# An antibody Fv against probable cold shock protein A

The starting design is an antibody Fv modelled against bacterial probable cold shock protein A. It sits across the target's strands and reaches into the loops beside them.

Target: MSTGDTLARSTDRGLRSGTVRWFNEDQGFGFIAPDDGSEDVFVHISEIAGDGHRCLADGQTVRFEVCRTATGDQARNVRVR

Starting design: VH: QVQLQESGPGLVKPSETLSLTCTVSGFSVGRYQSHWVRQAPGKGLEWLGVIAQIGFYVYNTPFTSRLTISVDTSKNQFSLKLSSVTAADTAVYYCARAGHFVIDHWGQGTLVTVSS VL: EIVLTQSPDFQSVTPKEKVTITCRASQSVGSALHWYQQKPDQSPKLLIKHASTLESGIPSRFSGSGSGTDFTLTINSLEAEDAATYYCQQTSSELHTFGQGTKLEIK

In silico complex, binder last:
Amino acid sequence: MSTGDTLARSTDRGLRSGTVRWFNEDQGFGFIAPDDGSEDVFVHISEIAGDGHRCLADGQTVRFEVCRTATGDQARNVRVR
Amino acid sequence: QVQLQESGPGLVKPSETLSLTCTVSGFSVGRYQSHWVRQAPGKGLEWLGVIAQIGFYVYNTPFTSRLTISVDTSKNQFSLKLSSVTAADTAVYYCARAGHFVIDHWGQGTLVTVSS
Amino acid sequence: EIVLTQSPDFQSVTPKEKVTITCRASQSVGSALHWYQQKPDQSPKLLIKHASTLESGIPSRFSGSGSGTDFTLTINSLEAEDAATYYCQQTSSELHTFGQGTKLEIK
Repeated sequence: MSTGDTLARSTDRGLRSGTVRWFNEDQGFGFIAPDDGSEDVFVHISEIAGDGHRCLADGQTVRFEVCRTATGDQARNVRVR
Repeated sequence: QVQLQESGPGLVKPSETLSLTCTVSGFSVGRYQSHWVRQAPGKGLEWLGVIAQIGFYVYNTPFTSRLTISVDTSKNQFSLKLSSVTAADTAVYYCARAGHFVIDHWGQGTLVTVSS
Repeated sequence: EIVLTQSPDFQSVTPKEKVTITCRASQSVGSALHWYQQKPDQSPKLLIKHASTLESGIPSRFSGSGSGTDFTLTINSLEAEDAATYYCQQTSSELHTFGQGTKLEIK
């Protein structure tokens, strides 16, 4: 479900920015270095949003959300900028 | 107190499989990245691979066909198997823990000799 | 693969001198460069993380600097216990690499 007003207000509070440290296309995962200097965040290919190929490139700027899980922090809704 | 301890056979015959276990205490194996690093006698450190997160493994390129890293969270252990060994695989093997890929604790190391 | 080249390979040093060890990366690693000390017959020990952050419990005579491709480990006033081999490591890429090592011995 998409709501433009809610999305606009949520993006200022919930989204983080970062740079892809690396992404392994064959195995479908990688890590993002957040811009605020906090700990690197795991990203799975299933969380990469958008059209086309689900992949990320080293050094690519992204927006994402962080979800704390039992195995560590994970990125959600990762979008290339 | 964080501790890592390697265990396994110190002598392995050529063409066989080198198998090591790292038993950890003071932390849960699934909460940190688990690394294997080796050092041939008189040589530098060689990174073998990591459990980047449970279920997600990275192996250094020369080892992708021979190396398996696994984890047993119920025993708080992770393991290494290196198949088809030769004398070139003689080394001290270290298990290590990393937070955000920075290794902050190392095992004591165990020498594995590959010899007929 | 990112190659790390340390310099020098070996240095004989006198106590209380300032010692500088360099690490050069074949491509930028940002600040994802770490330094380890390995004394004879011991496991490596983390000294410096993220190029310049001193690990807890490490004496303040150790410092690190640099970013991108050129990094330096400095021992400001060498003590005899600092005789060891020092390694840099990059974790910027998926495949981690170590430098070849720099051995310091006491004259």

Binder residues are marked HC (heavy chain) or LC (light chain), and unmarked residues belong to the target. Numbering runs sequentially along each chain and follows no antibody scheme. Every structure and outcome here is computed, and none is measured.

The HC CDR-H2 loop covers much of the site, lying against the target's F29, F31, F42, H44 and T71. CDR-H3 meets F31 and E39, CDR-H1 reaches the backbone of A70, and the LC CDR-L3 loop rests on W22 and N24. Each candidate is built from the working design, the best one so far, and compared with it.

## The aromatic face and its borders

What does LC E94M do to a glutamate that rests against W22 and N24 and hydrogen-bonds to N24? Predicted affinity falls, and the glutamate stays. The candidate has no reliable modelled placement, so its contacts are unknown. Methionine has a similar reach but lacks the carboxylate, which suggests that the polar link to N24 matters.

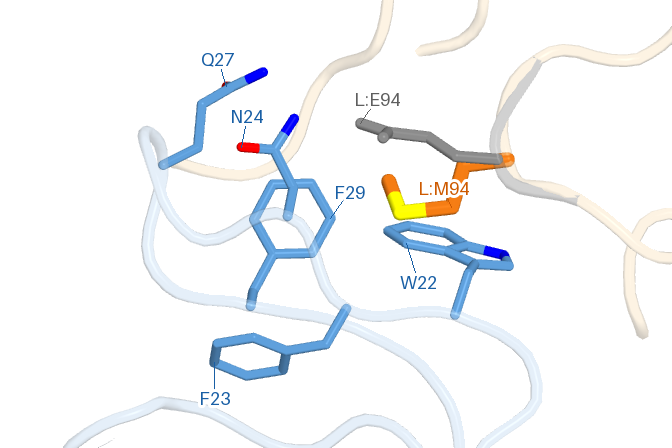
LC E94M is laid onto the earlier design's pose near W22 and N24, with the old side chain gray, the new one orange and target residues blue. In every panel, a dashed line is a polar contact in that particular model; the discussion ignores those that don't recur across predictions.

How does HC Q53G + HC F56Y fare, when the glutamine touches F42 and T71 and bonds to the T71 backbone, and the phenylalanine lies against F29, F42 and H44? The pair is inferior by the score and is dropped. No dependable structure emerges. Glycine removes a side chain and loosens the loop, while tyrosine adds a hydroxyl, and this candidate alone cannot separate the two effects.

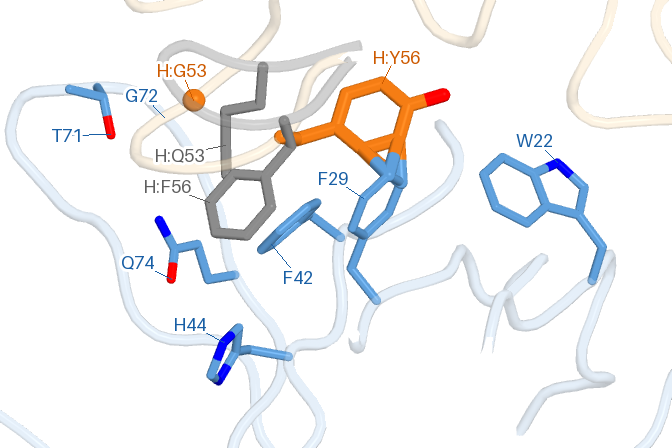
HC Q53G + HC F56Y is shown with F29, F42, H44 and T71.

What follows from LC A32Y, at a CDR-L1 alanine that only grazes R21? The change is predicted to boost binding and enters the working design. The tyrosine lies against R21, probably because its broad ring spans a gap that a methyl group cannot fill. That gain appears to outweigh the loss of the hydrogen bonds from HC R31 and HC Q53 to the backbones of A70 and T71.

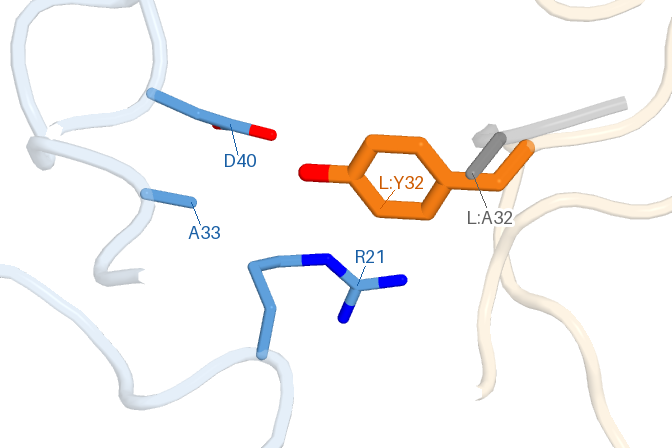
LC A32Y is shown beside R21, A33 and D40.

HC I54 packs against T71, so what happens with HC I54Q? Predicted affinity falls sharply, and isoleucine is retained. The complex is too uncertain for contacts to be read. A branched, nonpolar side chain may fit against the threonine's methyl group in a way that a flexible amide cannot.

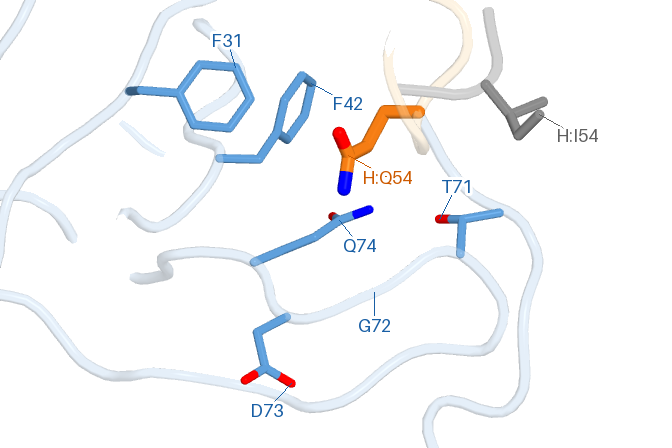
HC I54Q is overlaid on the earlier design's pose, with F42, T71 and G72.

What is the effect of HC V58G, which removes a side chain resting on F29? It is predicted to be severely damaging and is set aside. The candidate cannot be placed with confidence, but lost nonpolar cover for F29 and a more flexible CDR-H2 are both plausible causes.

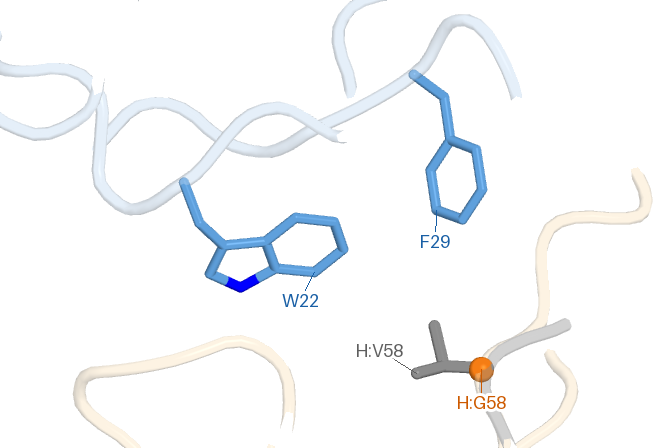
HC V58G is overlaid on the earlier design's pose near W22 and F29.

How does LC E94G compare, taking away the side chain that touches W22 and bonds to N24? This candidate is inferior by the score, so the working design stands. Glycine keeps only a faint contact with W22 and none with N24. A new hydrogen bond from HC Q53 to Q74 apparently does not make up the difference.

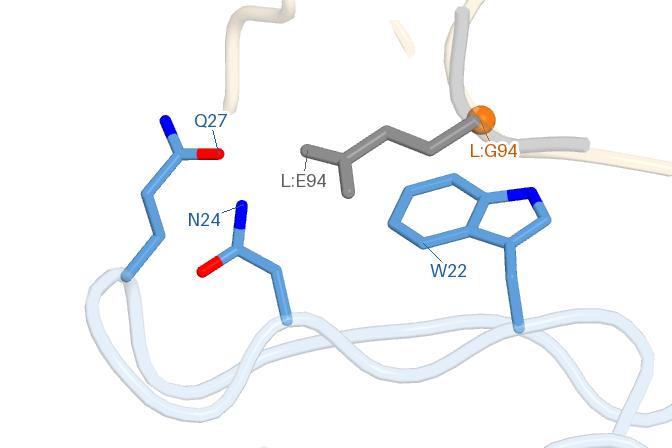
LC E94G is shown with W22, N24 and Q27.

## The acidic loop and the neighboring rings

What does HC H100S do in CDR-H3, where the histidine leans on E39 and hydrogen-bonds to it? Predicted affinity rises steeply, and serine joins LC Y32 in the working design. It settles against D40 and bonds to that residue's backbone. Elsewhere, HC R31 gains a bond to the T69 backbone and HC Q53 recovers its bond to the T71 backbone. The smaller side chain may let the whole Fv seat more closely.

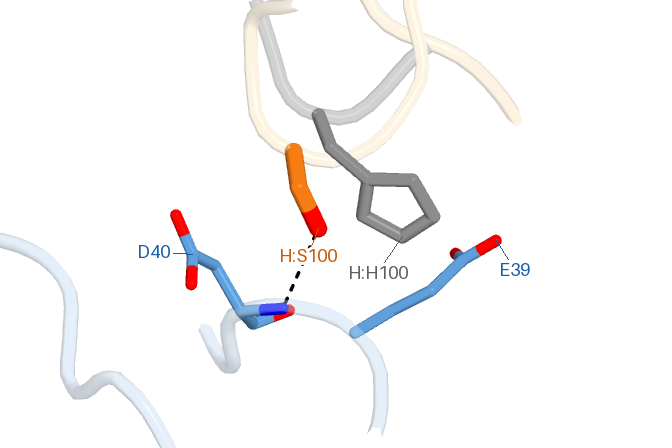
HC H100S is shown next to E39 and D40.

What comes of HC V58Y + LC Y32E, with the valine now just brushing W22 and F29 and the LC tyrosine lying against R21? Together they are predicted to diminish binding greatly, and neither is kept. The new contacts look attractive: HC Y58 packs against W22 and F29, LC E32 forms a salt bridge with R21, and HC Q53 gains contacts with T71 and Q74.

However, HC F101 loses its packing on W22, the LC T91 backbone loses its bond to R21, and HC R31 lets go of T69. The new side chains may displace their neighbors, although neither change can be blamed alone.

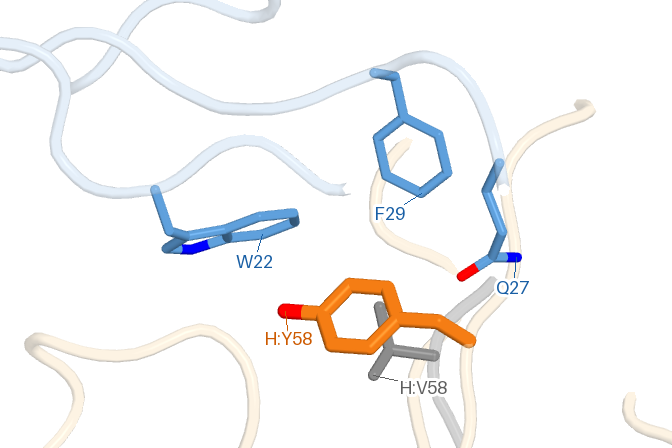
HC V58Y is shown with W22, Q27 and F29.

How does HC S100N perform in place of the serine that touches D40 and bonds to its backbone? Predicted affinity falls, so serine stays. Asparagine preserves the backbone bond and contacts both E39 and D40, while HC V58 closes on F29. Yet HC F101 draws away from W22, and HC R31 from R68 and T69. The extra bulk probably shifts how the Fv sits.

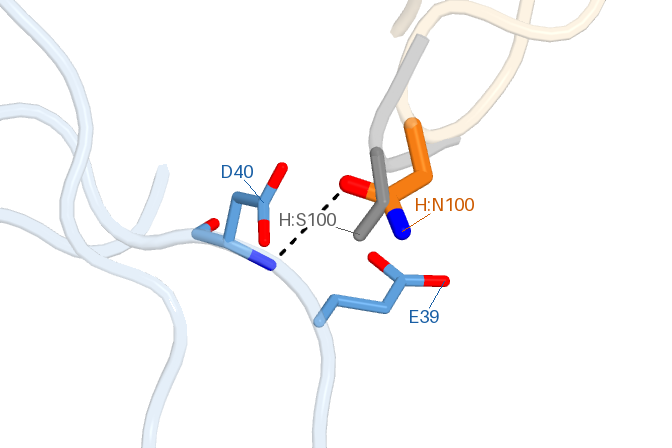
HC S100N is shown beside E39 and D40.

What about HC F101D + LC E94Y, replacing a ring that lies against W22 and F31 along with the glutamate at W22 and N24? The candidate is far inferior by the score and is discarded, with no trustworthy pose to inspect. A charge facing aromatic rings could be costly, as could losing the glutamate's bond to N24, but their shares are unknown.

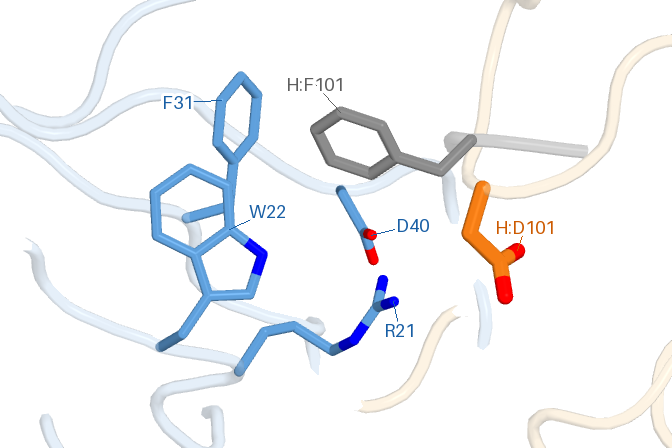
HC F101D is overlaid on the earlier design's pose near R21, W22 and F31.

## The rim and the CDR-H2 surface

What does HC R31Y do to an arginine that bonds to the T69 backbone while sitting near the positive charge of R68? The change is predicted to be tolerated, with no clear gain, and arginine remains. Tyrosine only skims A70, and HC Q53 loses its bond to T71. Relief of charge repulsion may offset the lost bonds, or this edge may simply contribute little.

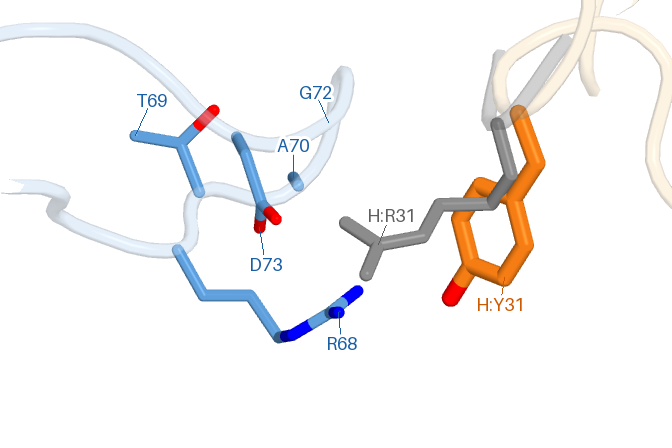
HC R31Y is shown with R68, T69 and A70.

How does LC E94F fare, putting a ring where glutamate meets W22 and bonds to N24? Predicted affinity drops a long way, and the change is rejected. The modelled placement is unreliable. Since methionine and glycine also fall short, the position probably depends on its hydrogen bond, and a rigid ring may add crowding.

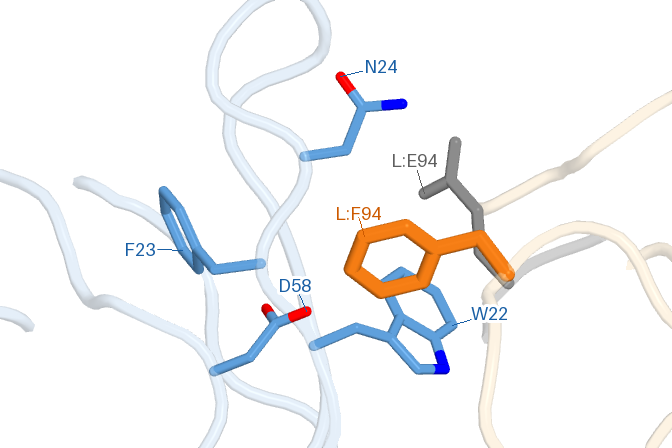
LC E94F is overlaid on the earlier design's pose near W22, F23 and N24.

What results from HC G30S + HC A52I, where the glycine lightly touches T71 and G72 and the alanine sits on F31? The pair is predicted to diminish binding and is not adopted. Serine grazes A70 and T71, isoleucine reaches both F29 and F31, and HC V58 also meets F29. Meanwhile HC R31 moves away from R68, and HC Q53 and HC S100 lose their bonds to the target backbone. Isoleucine may prop the surfaces apart, though its effect is not isolated.

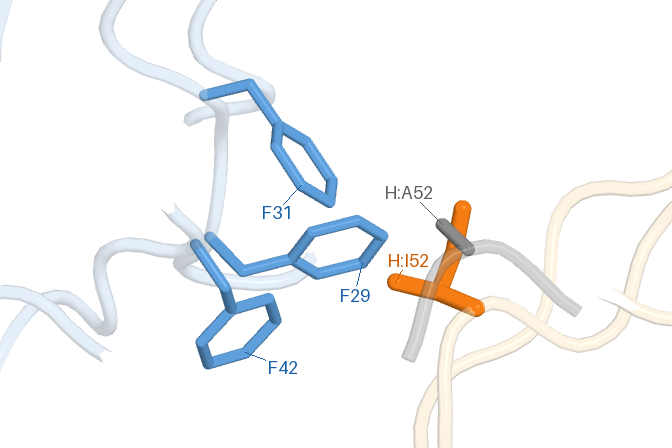
HC A52I is shown among F29, F31 and F42.

What does HC F56Y do alone, at the ring that meets F29, F42 and H44? Predicted affinity is essentially unchanged, and phenylalanine is retained. Tyrosine keeps the same partners, so the ring seems to be what counts. HC Q53 loses its bond to T71, and HC R31 shifts away from R68. The result points to HC Q53G as the likelier cost in the earlier pair, although the working design has changed since then.

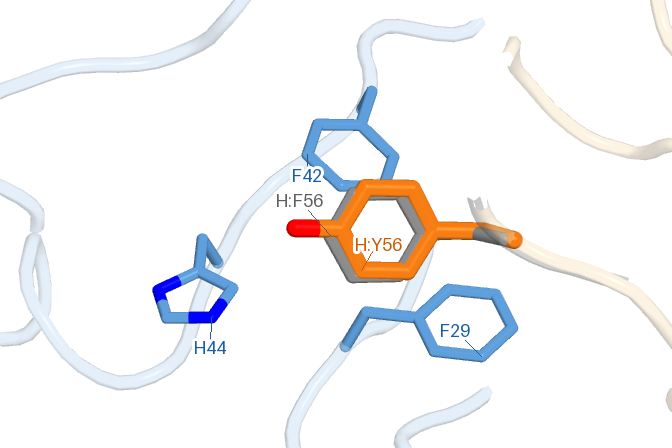
HC F56Y is shown against F29, F42 and H44.

## Around Q27 and CDR-H3

How does HC Y57N + HC G99R compare, when the tyrosine has only glancing contact with Q27 and F29 and the glycine has no consistent partner? The combination is predicted to be advantageous, and both changes enter the working design. HC N57 bonds to Q27 through its own backbone, and HC R99 lies against E39. A positive charge plausibly suits this acidic loop, though no salt bridge is seen. Either change, or both, could supply the gain.

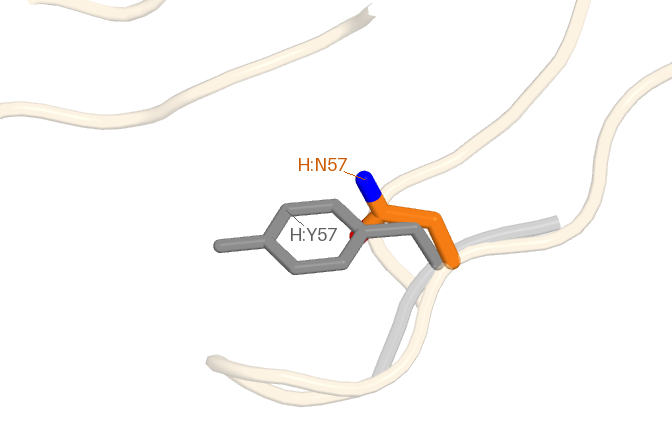
HC Y57N is shown with no target residue close enough to be drawn.

What happens with HC S100T, now that the serine bonds to E39 as well as touching D40 and bonding to its backbone? The candidate is inferior by the score, and serine stays. Threonine touches both acidic residues but makes neither hydrogen bond. Its added methyl group may turn the hydroxyl away, in keeping with a tight site where histidine and asparagine also trail serine.

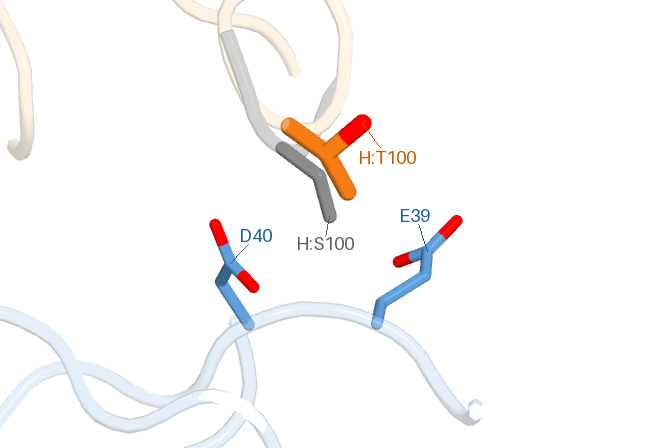
HC S100T is shown with E39 and D40.

What does HC F101Y do by adding a hydroxyl to the ring against W22 and F31? It is predicted to be strongly damaging, so phenylalanine is kept. Tyrosine touches the same residues, and the contacts do not explain the loss. One possibility is that the hydroxyl is buried without a partner.

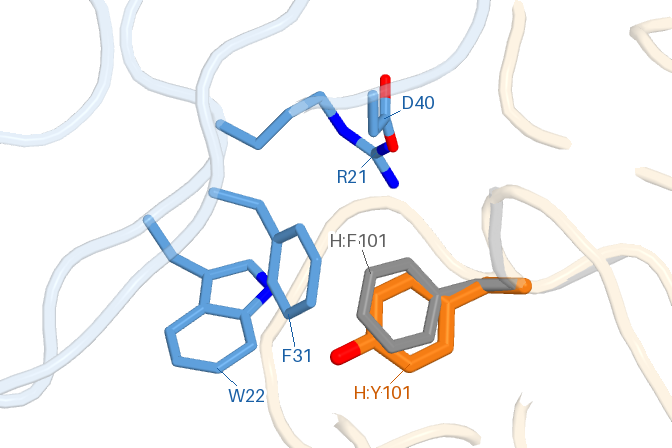
HC F101Y is shown with R21, W22, F31 and D40.

## The whole interface

The best design overall carries HC Y57N + HC G99R + HC H100S + LC A32Y. It is far superior to the start by the score, and its interface is predicted with confidence.

Its sequence: VH: QVQLQESGPGLVKPSETLSLTCTVSGFSVGRYQSHWVRQAPGKGLEWLGVIAQIGFNVYNTPFTSRLTISVDTSKNQFSLKLSSVTAADTAVYYCARARSFVIDHWGQGTLVTVSS VL: EIVLTQSPDFQSVTPKEKVTITCRASQSVGSYLHWYQQKPDQSPKLLIKHASTLESGIPSRFSGSGSGTDFTLTINSLEAEDAATYYCQQTSSELHTFGQGTKLEIK

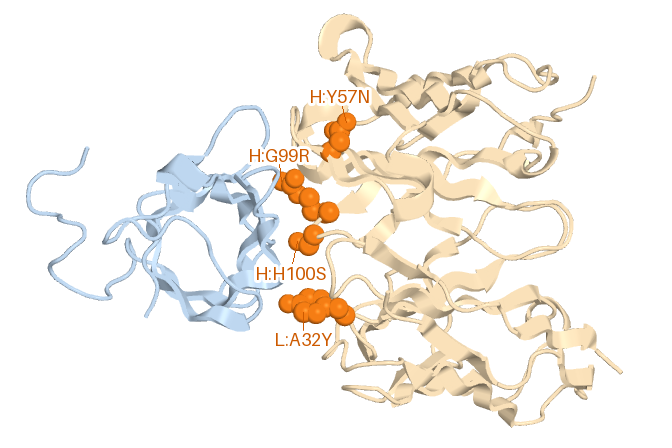
The whole complex is shown with the target pale blue, the binder pale orange and the side chains that differ from the start as orange spheres.

The predictions favor nonpolar cover for the target's aromatic face: phenylalanine at HC 101 against W22 and F31, phenylalanine or tyrosine at HC 56 against F29, F42 and H44, and valine at HC 58 beside F29. Isoleucine suits HC 54 at T71. Keeping HC A52 and HC Q53 also looks preferable, though that evidence comes from paired changes.

Around this core, they favor glutamate at LC 94 to bond with N24, tyrosine at LC 32 against R21, and a small serine at HC 100 to bond with E39 and the D40 backbone. HC N57 and HC R99 are supported as a pair, while HC 31 accepts arginine or tyrosine.

They disfavor extra bulk at HC 100, added polarity at HC 54 or HC 101, removal of the HC 58 side chain, and nonpolar replacements at LC 94. Extra packing or a new salt bridge brings no predicted benefit in the candidates where it comes at the cost of contacts made by HC S100 or HC F101.